# Side-chain changes in a minibinder against a Clostridioides difficile protein

The target is a tRNA nucleotidyltransferase domain 2 family protein from Clostridioides difficile, or possibly one domain of it.

Target sequence: MKRLKYDNYTINKVLILIQYHDYRIEPKRKIIKKLLNKLEDVGLFEDLIKVNWADTLAKNPKYAKQKILNLIECEKEFKHIINQKECFNLKDLAINGKDLISIGIKPGKDIGHILNKMLEIVINNPELNEKEILKEKALNIYTF

Starting binder, 69 residues: MSKREILAELAKEFLKYPNEVYRLLRSILRREDDDDDDDDDIDELWEELLRLAKAFRAVFFKLKRLANS

Structure prediction before any mutation:
Amino acid sequence: MKRLKYDNYTINKVLILIQYHDYRIEPKRKIIKKLLNKLEDVGLFEDLIKVNWADTLAKNPKYAKQKILNLIECEKEFKHIINQKECFNLKDLAINGKDLISIGIKPGKDIGHILNKMLEIVINNPELNEKEILKEKALNIYTF
Amino acid sequence: MSKREILAELAKEFLKYPNEVYRLLRSILRREDDDDDDDDDIDELWEELLRLAKAFRAVFFKLKRLANS
């Protein structure tokens, strides 16, 4: 039973890596955070980098060195994001839907829309992930 | 051997190759920064790296075909 659980986990992990194998990874913090958000598993990002290296070497060995250096920079940016605990998921935001309701935003689809806008702001500017800052920005957005 | 067992074995092999590629690549880059450079040894490491990458793609395509069947 335990071996079958590991086999299913490994199969699913590899299928996700194959799904994302052509994803263009750039050493830009915003792009890496958006990919981390899509993967939902931080460990998959490291595996995906290695898959990308192997795939690049197999396809274009003549030009592989520059792409590999690019991916090394991506790994450095990823480690920085993790070490600094920078926000890339809704769960990492300093505010949630309850906070938005408490300041007068009506429950409903606007809550999710505003939270996604807050996530974009914080992905671009991680220092803005503060409860009072985000509440003020949410109120400014909501009226329009 | 069942389809699931074949997938499990290929998935394990799939994960092995990128780790070996990563290790060799880091070794090559470290040697290029070290002035104790031997071009024949570096060329051999690049050739081994490329062989591993091709083996990886063979496993990759087997997995894609099996997953889509």
């Amino acid at each position: 039973m335990k071996r079958l659980k590991y086999d299913n986990y490994t199969i699913n992990k590899v299928l996700i890596l194959i799904q994302y194998h052509d994803y263009r990874i750039e050493p830009k913090r915003k792009i890496i955070k958006k990919l981390l958000n899509k993967l939902e598993d931080v460990g998959l990002f490291e595996d995906l980098i290695k898959v990308n290296w192997a795939d690049t070497l197999a396809k274009n060995p003549k030009y592989a060195k520059q792409k590999i250096l690019n991916l090394i920079e991506c790994e450095k940016e990823f480690k920085h994001i993790i070490n600094q605990k920078e926000c890339f998921n809704l769960k990492d935001l300093a505010i949630n839907g309850k906070d938005l309701i408490s300041i007068g935003i009506k429950p409903g689809k606007d809550i999710g829309h505003i939270l996604n806008k807050m996530l974009e702001i914080v992905i671009n500017n991680p220092e803005l992930n503060e409860k009072e800052i985000l509440k003020e920005k949410a109120l400014n957005i909501y009226t329009f | 051997m069942s389809k699931r067992e074949i997938l499990a074995e290929l998935a394990k092999e799939f994960l092995k190759y990128p780790n070996e590629v990563y290790r060799l690549l880091r070794s090559i880059l470290r040697r290029e920064d070290d002035d104790d450079d031997d071009d024949d040894d570096i060329d051999e490491l690049w050739e081994e790296l490329l062989r591993l990458a091709k083996a990886f793609r063979a496993v990759f395509f087997k997995l894609k075909r099996l997953a889509n069947s």

The site is almost entirely helical, and the binder meets it with two helices. Binder helix 1 runs past target Ile11, Val14, Lys50 and Trp53, while helix 2 faces target Ile18, His21, Leu57 and Ala58. All structures and binding effects described here are computed, not measured. Each mutant is made from, and compared with, the best design so far, called the template.

## 1. Lys12→His

With Lys12→His on the binder, predicted affinity roughly matches the template's. In helix 1, Lys12 forms a salt bridge with target Asp7 but also lies near the like charge of target Arg3. Histidine gives up both and rests against target Thr10, so losses and gains may cancel. The template is unchanged.

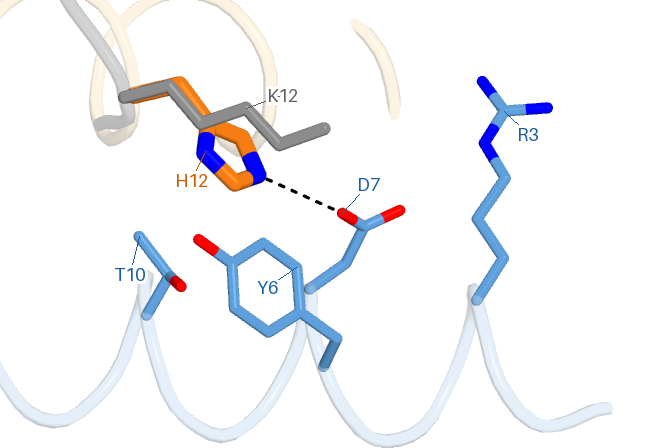
Lys12→His, with the old side chain in gray, the new one in orange, and target Arg3, Tyr6, Asp7 and Thr10 in blue. The close-ups each come from a single predicted structure, whose polar contacts are dashed; only those that persist from model to model count as bonds in the text.

## 2. Tyr22→Phe

The binder with Tyr22→Phe is predicted to be weaker than the template. Tyr22, in helix 1, lies against target Lys50 and Trp53 and hydrogen-bonds to target Glu75. Phenylalanine keeps the ring but lacks the hydroxyl, which suggests that the polar tip is useful, although the mutant cannot be placed reliably on the target. Tyrosine stays.

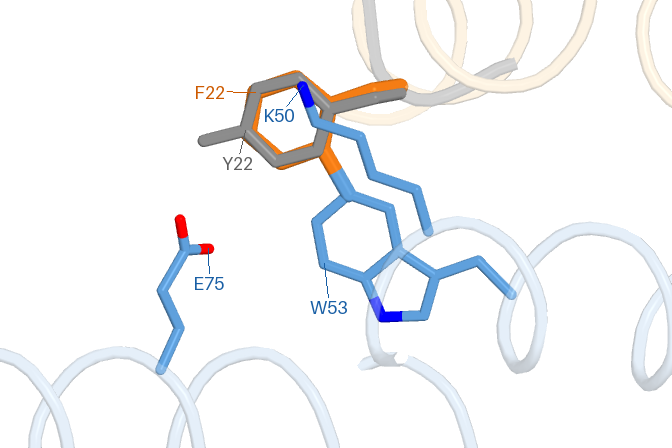
Tyr22→Phe beside target Lys50, Trp53 and Glu75.

## 3. Phe14→Ser

The Phe14→Ser mutant's affinity appears, by computation, to be far lower than the template's. Phe14 reaches from helix 1 into a hydrophobic patch formed by target Val14, Leu17, Ile18 and Val51. Small, polar serine probably leaves this patch uncovered, and no dependable model of the complex emerges. The change is dropped.

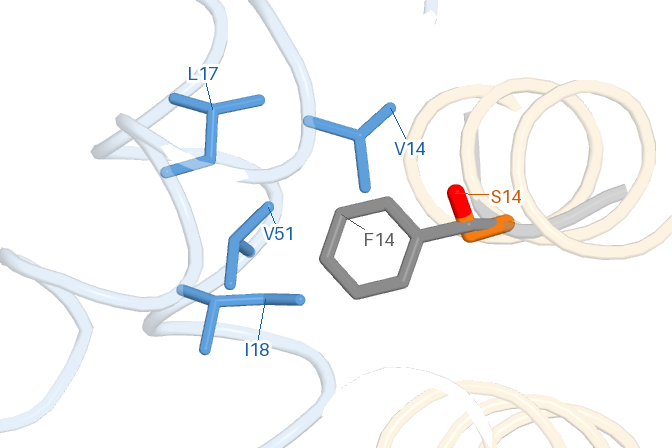
Phe14→Ser among target Val14, Leu17, Ile18 and Val51.

## 4. Trp46→Phe

In the model, Trp46→Phe makes the binder less sticky toward the target. Trp46 joins its helix 2 neighbours Leu49, Leu50 and Ala53 in covering target Leu57. A smaller ring may cover that leucine less well or support the binder's own fold less well; the mutant's position is too uncertain to tell. Tryptophan is retained.

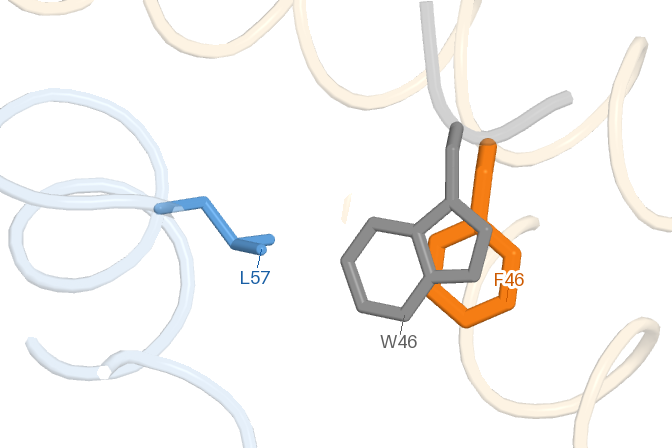
Trp46→Phe next to target Leu57.

## 5. Glu32→Lys

Glu32→Lys is predicted to be an affinity-enhancing change. Glu32, in helix 1, forms a salt bridge with target Lys65, and lysine replaces that attraction with two positive charges close together. These contacts do not explain the gain. An exposed salt bridge can be worth little, since water solvates both partners well, but that would only account for its being dispensable. This mutant becomes the template.

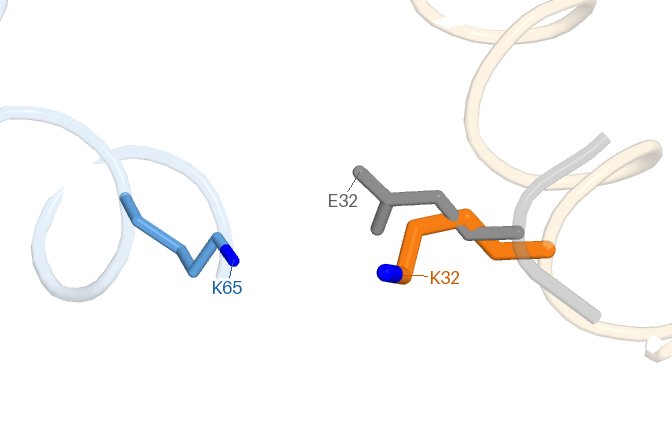
Glu32→Lys near target Lys65.

## 6. Lys12→His on the Lys32 template

Here Lys12→His keeps predicted binding about steady. In this template's model, Lys12 only grazes target Thr10, and histidine does the same. Elsewhere, binder Arg26 comes near the like charge of target Lys79. Position 12 seems to contribute little with either side chain, and lysine remains.

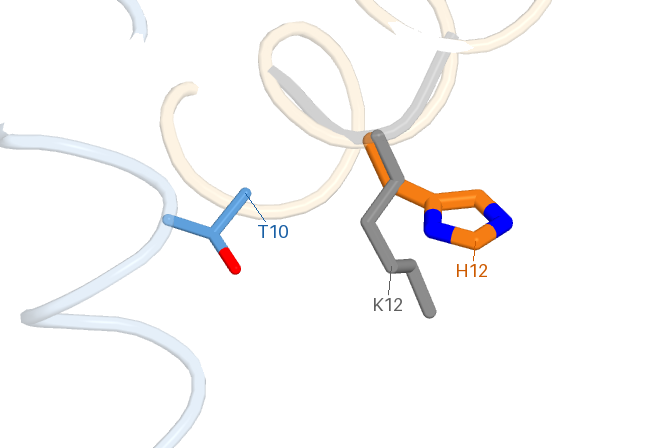
Lys12→His alongside target Thr10.

## 7. Asn19→Trp

With Asn19→Trp, computed affinity falls far below the template's. Asn19, in helix 1, hydrogen-bonds to target Lys50. Tryptophan has no oxygen to accept that bond and is much bulkier. Either difference could matter, and the binding geometry is too doubtful to separate them. Asparagine is kept.

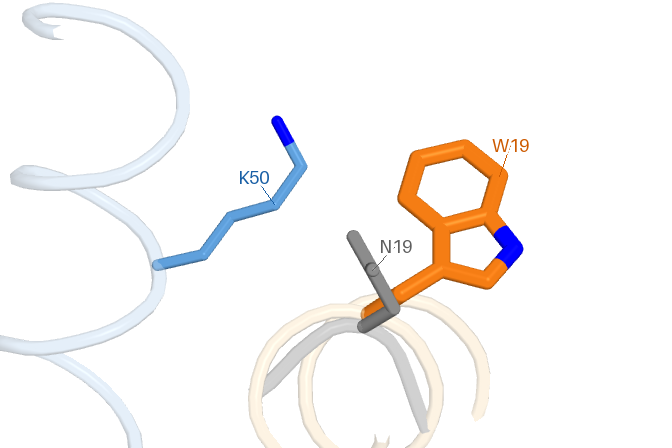
Asn19→Trp beside target Lys50.

## 8. Ala11→Leu

The binder with Ala11→Leu is expected to be much weaker than the template. The methyl group of Ala11 fits against target Thr10, Ile11 and Val14, where helix 1 approaches closely. Leucine offers more hydrophobic surface but probably has no room, and the mutant finds no convincing position on the target. Alanine stays.

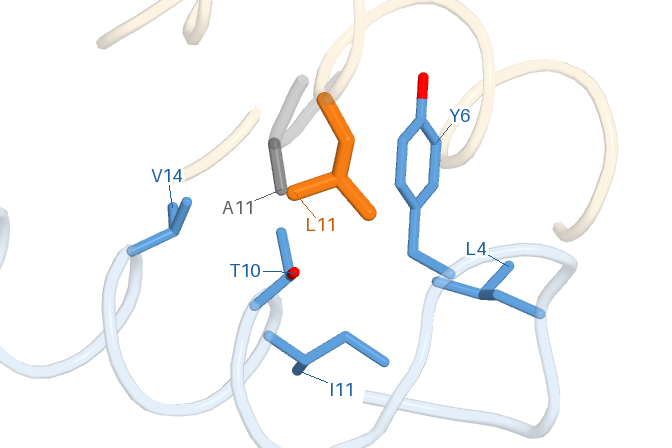
Ala11→Leu facing target Thr10, Ile11 and Val14.

## 9. Leu15→Asp

The predicted affinity of the Leu15→Asp mutant is far lower than the template's. One helical turn beyond binder Ala11, Leu15 lies against target Lys13 and Val14. Aspartate might pair with the lysine, but it also brings a charge up to the valine and removes nonpolar surface, which is the likely cost. No reliable complex is obtained, and leucine remains.

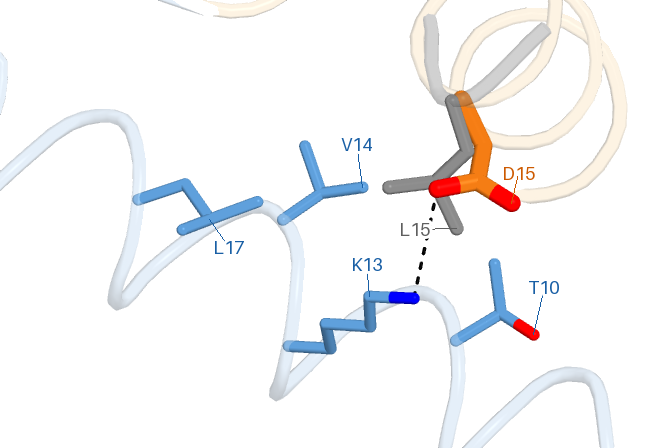
Leu15→Asp near target Thr10, Lys13, Val14 and Leu17.

## 10. Phe14→Leu

Phe14→Leu leaves the modelled binder much less sticky toward the target. Unlike serine, leucine is chemically suited to target Val14, Leu17, Ile18 and Val51, yet its placement is likewise unresolved. Hydrophobicity alone seems insufficient: spanning this patch may take the reach and flat face of a ring. The template keeps Phe14.

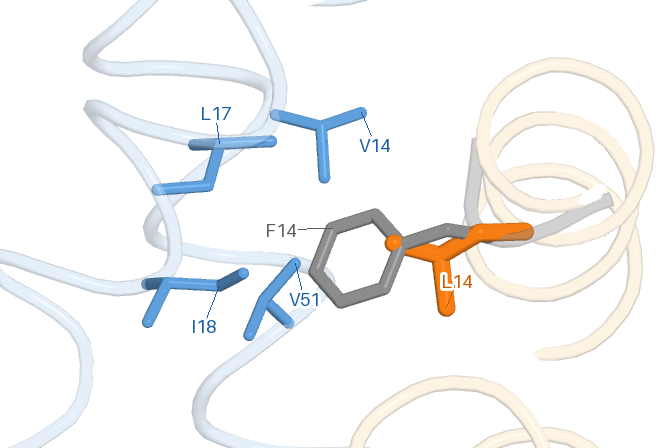
Phe14→Leu at the patch of target Val14, Leu17, Ile18 and Val51.

## 11. Phe56→Met

Phe56→Met is an affinity-reducing change in the prediction. From helix 2, Phe56 touches target Val51, Ala54 and Asp55; methionine keeps the first two and loses the aspartate. Binder Lys54 gains contact with target Ala58, but binder Ala11 parts from target Ile11, and binder Phe14 from target Ile18. The rigid ring may therefore help seat both helices, and it is retained.

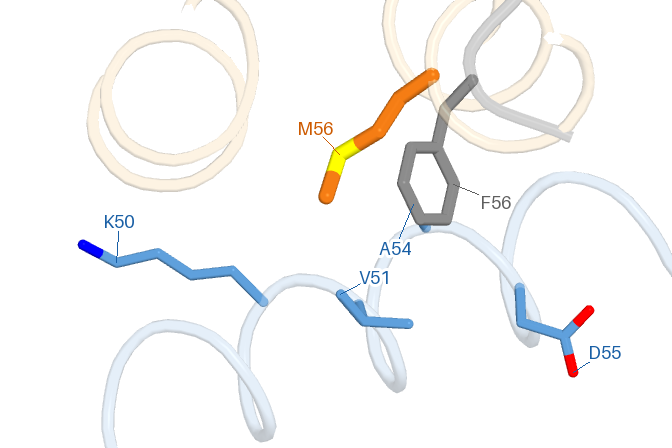
Phe56→Met beside target Lys50, Val51, Ala54 and Asp55.

## 12. Phe14→Trp

Here Phe14→Trp lowers predicted binding, though less severely than serine or leucine. Tryptophan still reaches target Val14, Leu17, Ile18 and Val51. However, binder Ala11 loses target Thr10 and Ile11, and binder Leu63 loses target Ile18. The larger ring appears to suit the patch while propping its neighbours away from the surface. Phenylalanine stays.

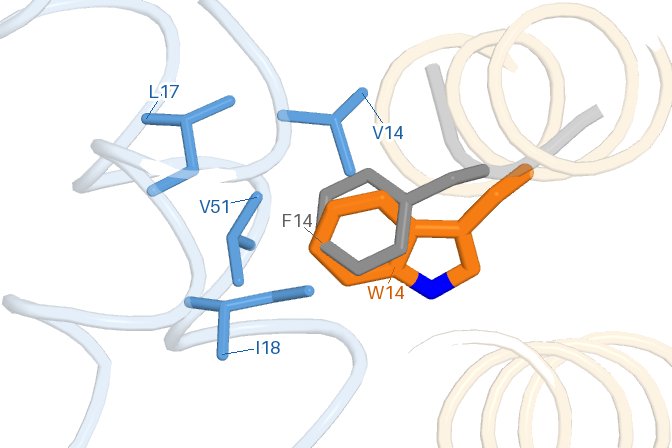
Phe14→Trp against target Val14, Leu17, Ile18 and Val51.

## 13. Lys54→Tyr

With Lys54→Tyr, predicted affinity is about level with the template's. Lys54, in helix 2, only brushes target Ala58, whereas tyrosine settles against it. Extra contact with one small residue at the edge of the site seems to be worth little. The change is not carried forward.

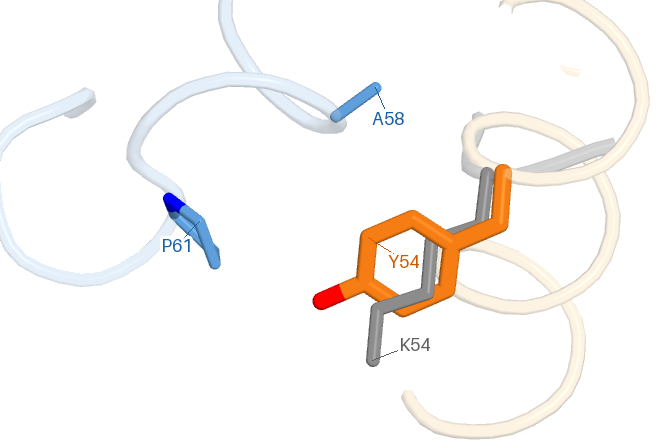
Lys54→Tyr near target Ala58 and Pro61.

## 14. Leu15→Arg

The binder with Leu15→Arg is predicted to be far weaker than the template, and its place on the target is uncertain. Arginine would put a positive charge where leucine meets target Lys13 and Val14. Repulsion from the lysine may contribute, but aspartate also fares badly, so the loss of leucine's nonpolar packing is the simpler explanation. Leu15 is kept.

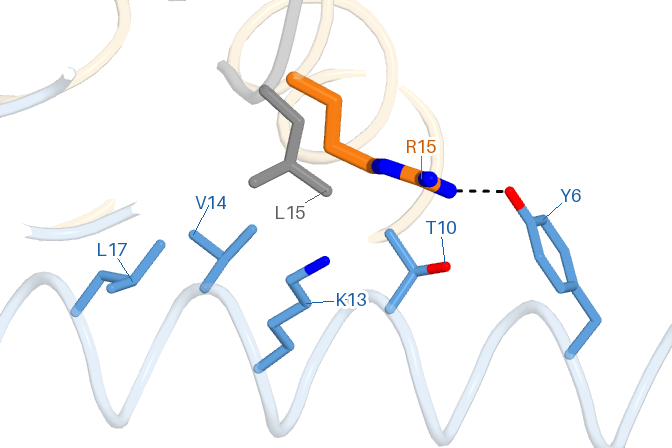
Leu15→Arg beside target Thr10, Lys13, Val14 and Leu17.

## 15. Phe60→Leu

The Phe60→Leu mutant's computed affinity is higher than the template's. Both side chains extend from helix 2 to target Ile18 and His21, so the contacts alone do not account for the difference. The smaller leucine may fit more comfortably, and it generally favors a helix more than phenylalanine does. This mutant, carrying Lys32 and Leu60, becomes the template.

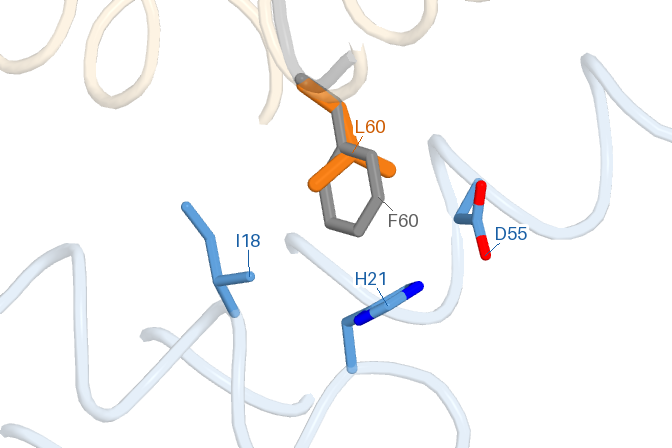
Phe60→Leu near target Ile18, His21 and Asp55.

## 16. Leu15→Ala

Leu15→Ala is predicted to make the binder far less sticky, again without a trustworthy binding geometry. Alanine adds no charge and suits a helix, but it lacks the reach that brings leucine against target Lys13 and Val14. Together with aspartate and arginine, it suggests that this position needs nonpolar bulk. Leucine remains.

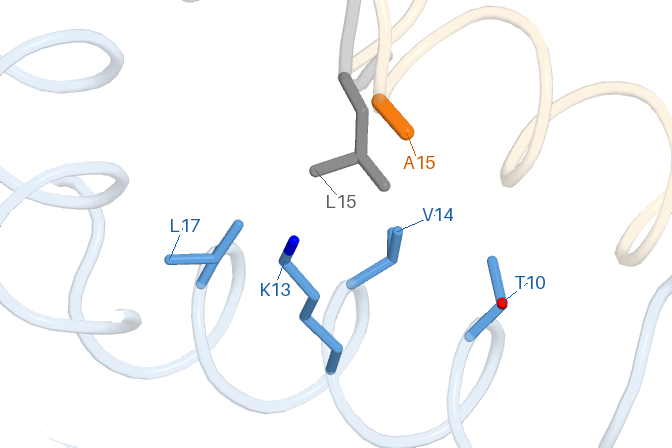
Leu15→Ala opposite target Thr10, Lys13, Val14 and Leu17.

## 17. Arg4→Gln

Arg4→Gln is computed to be a roughly affinity-neutral change. Near the start of helix 1, arginine and glutamine each hydrogen-bond to target Asn8, so the positive charge appears unnecessary. A new contact between binder Ala53 and target Ala54 brings no evident benefit. The template keeps Arg4.

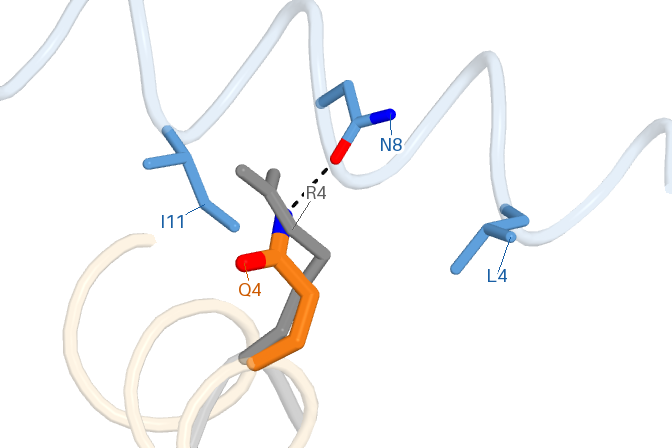
Arg4→Gln beside target Leu4, Asn8 and Ile11.

## 18. Pro18→Met

Here Pro18→Met raises predicted binding greatly. Pro18 sits within helix 1, against target Lys50 and Val51. Methionine keeps both contacts and extends to target Asp47, while binder Phe56 loses its contact with target Asp55. The long, flexible side chain probably fills this space better. It also restores the backbone NH that proline lacks, which may steady the helix. The mutant becomes the template.

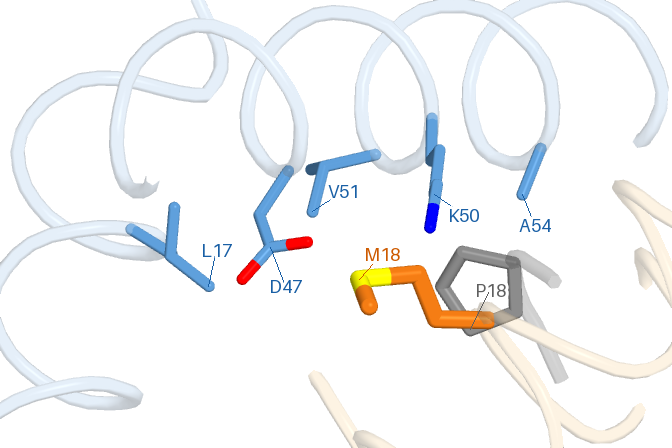
Pro18→Met among target Leu17, Asp47, Lys50, Val51 and Ala54.

## 19. Lys12→Arg

With Lys12→Arg, predicted affinity stays close to the template's. In this template, Lys12 forms a salt bridge with target Asp7. Arginine preserves it but also approaches the like charge of target Arg3. As with histidine, the position seems tolerant, and the change is not adopted.

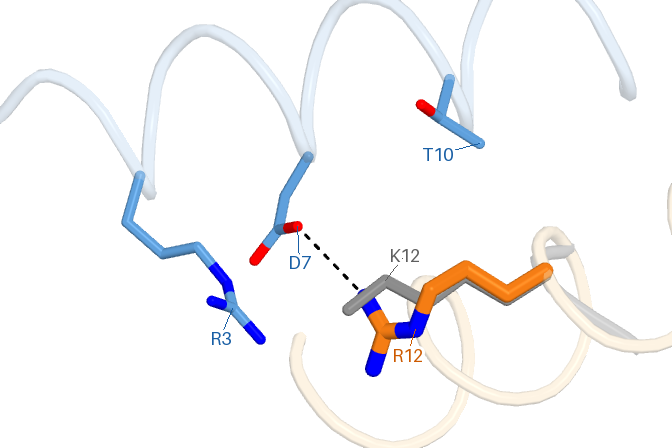
Lys12→Arg near target Arg3, Asp7 and Thr10.

## The final design

The best design carries Pro18→Met + Glu32→Lys + Phe60→Leu. It is predicted to bind far better than the starting binder, and its interface is modelled with confidence.

Final binder: MSKREILAELAKEFLKYMNEVYRLLRSILRRKDDDDDDDDDIDELWEELLRLAKAFRAVLFKLKRLANS

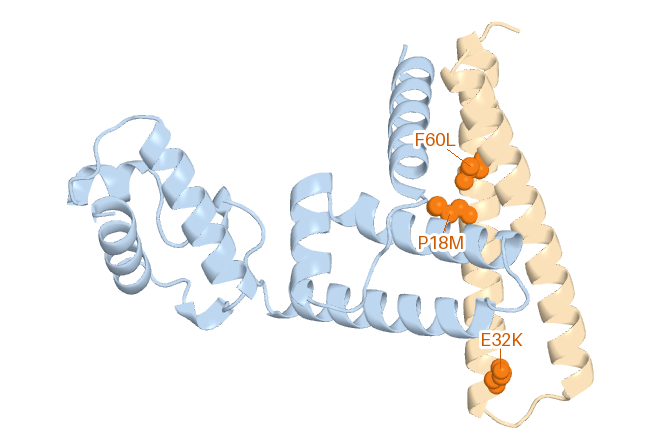
The final complex, with the target in pale blue, the binder in pale orange, and side chains that differ from the start as orange spheres.

## What this target wants from a binder

The predictions favor closely fitted nonpolar side chains along binder helix 1. Position 11 does better with tiny alanine than with leucine against target Thr10, Ile11 and Val14. Position 14 prefers phenylalanine over both smaller and larger residues on target Val14, Leu17, Ile18 and Val51. Position 15 favors leucine against target Val14, and position 18 strongly favors methionine over proline beside target Asp47, Lys50 and Val51.

Next to this core, the models prefer binder Asn19, hydrogen-bonded to target Lys50, and binder Tyr22, against target Lys50 and Trp53. The role of the tyrosine hydroxyl is uncertain, since in the final model target Glu75 pairs with binder Arg26 instead. On helix 2, they favor Trp46 over target Leu57, Phe56 over target Val51 and Ala54, and Leu60 beside target His21. Binder positions 4, 12 and 54 tolerate the changes tried, and position 32 prefers lysine to glutamate for reasons the contacts do not reveal.

The predictions argue against adding bulk at binder positions 11 and 19, putting a charged or tiny residue at 15, resizing the ring at 14, or trimming the aromatic side chains at 22, 46 and 56.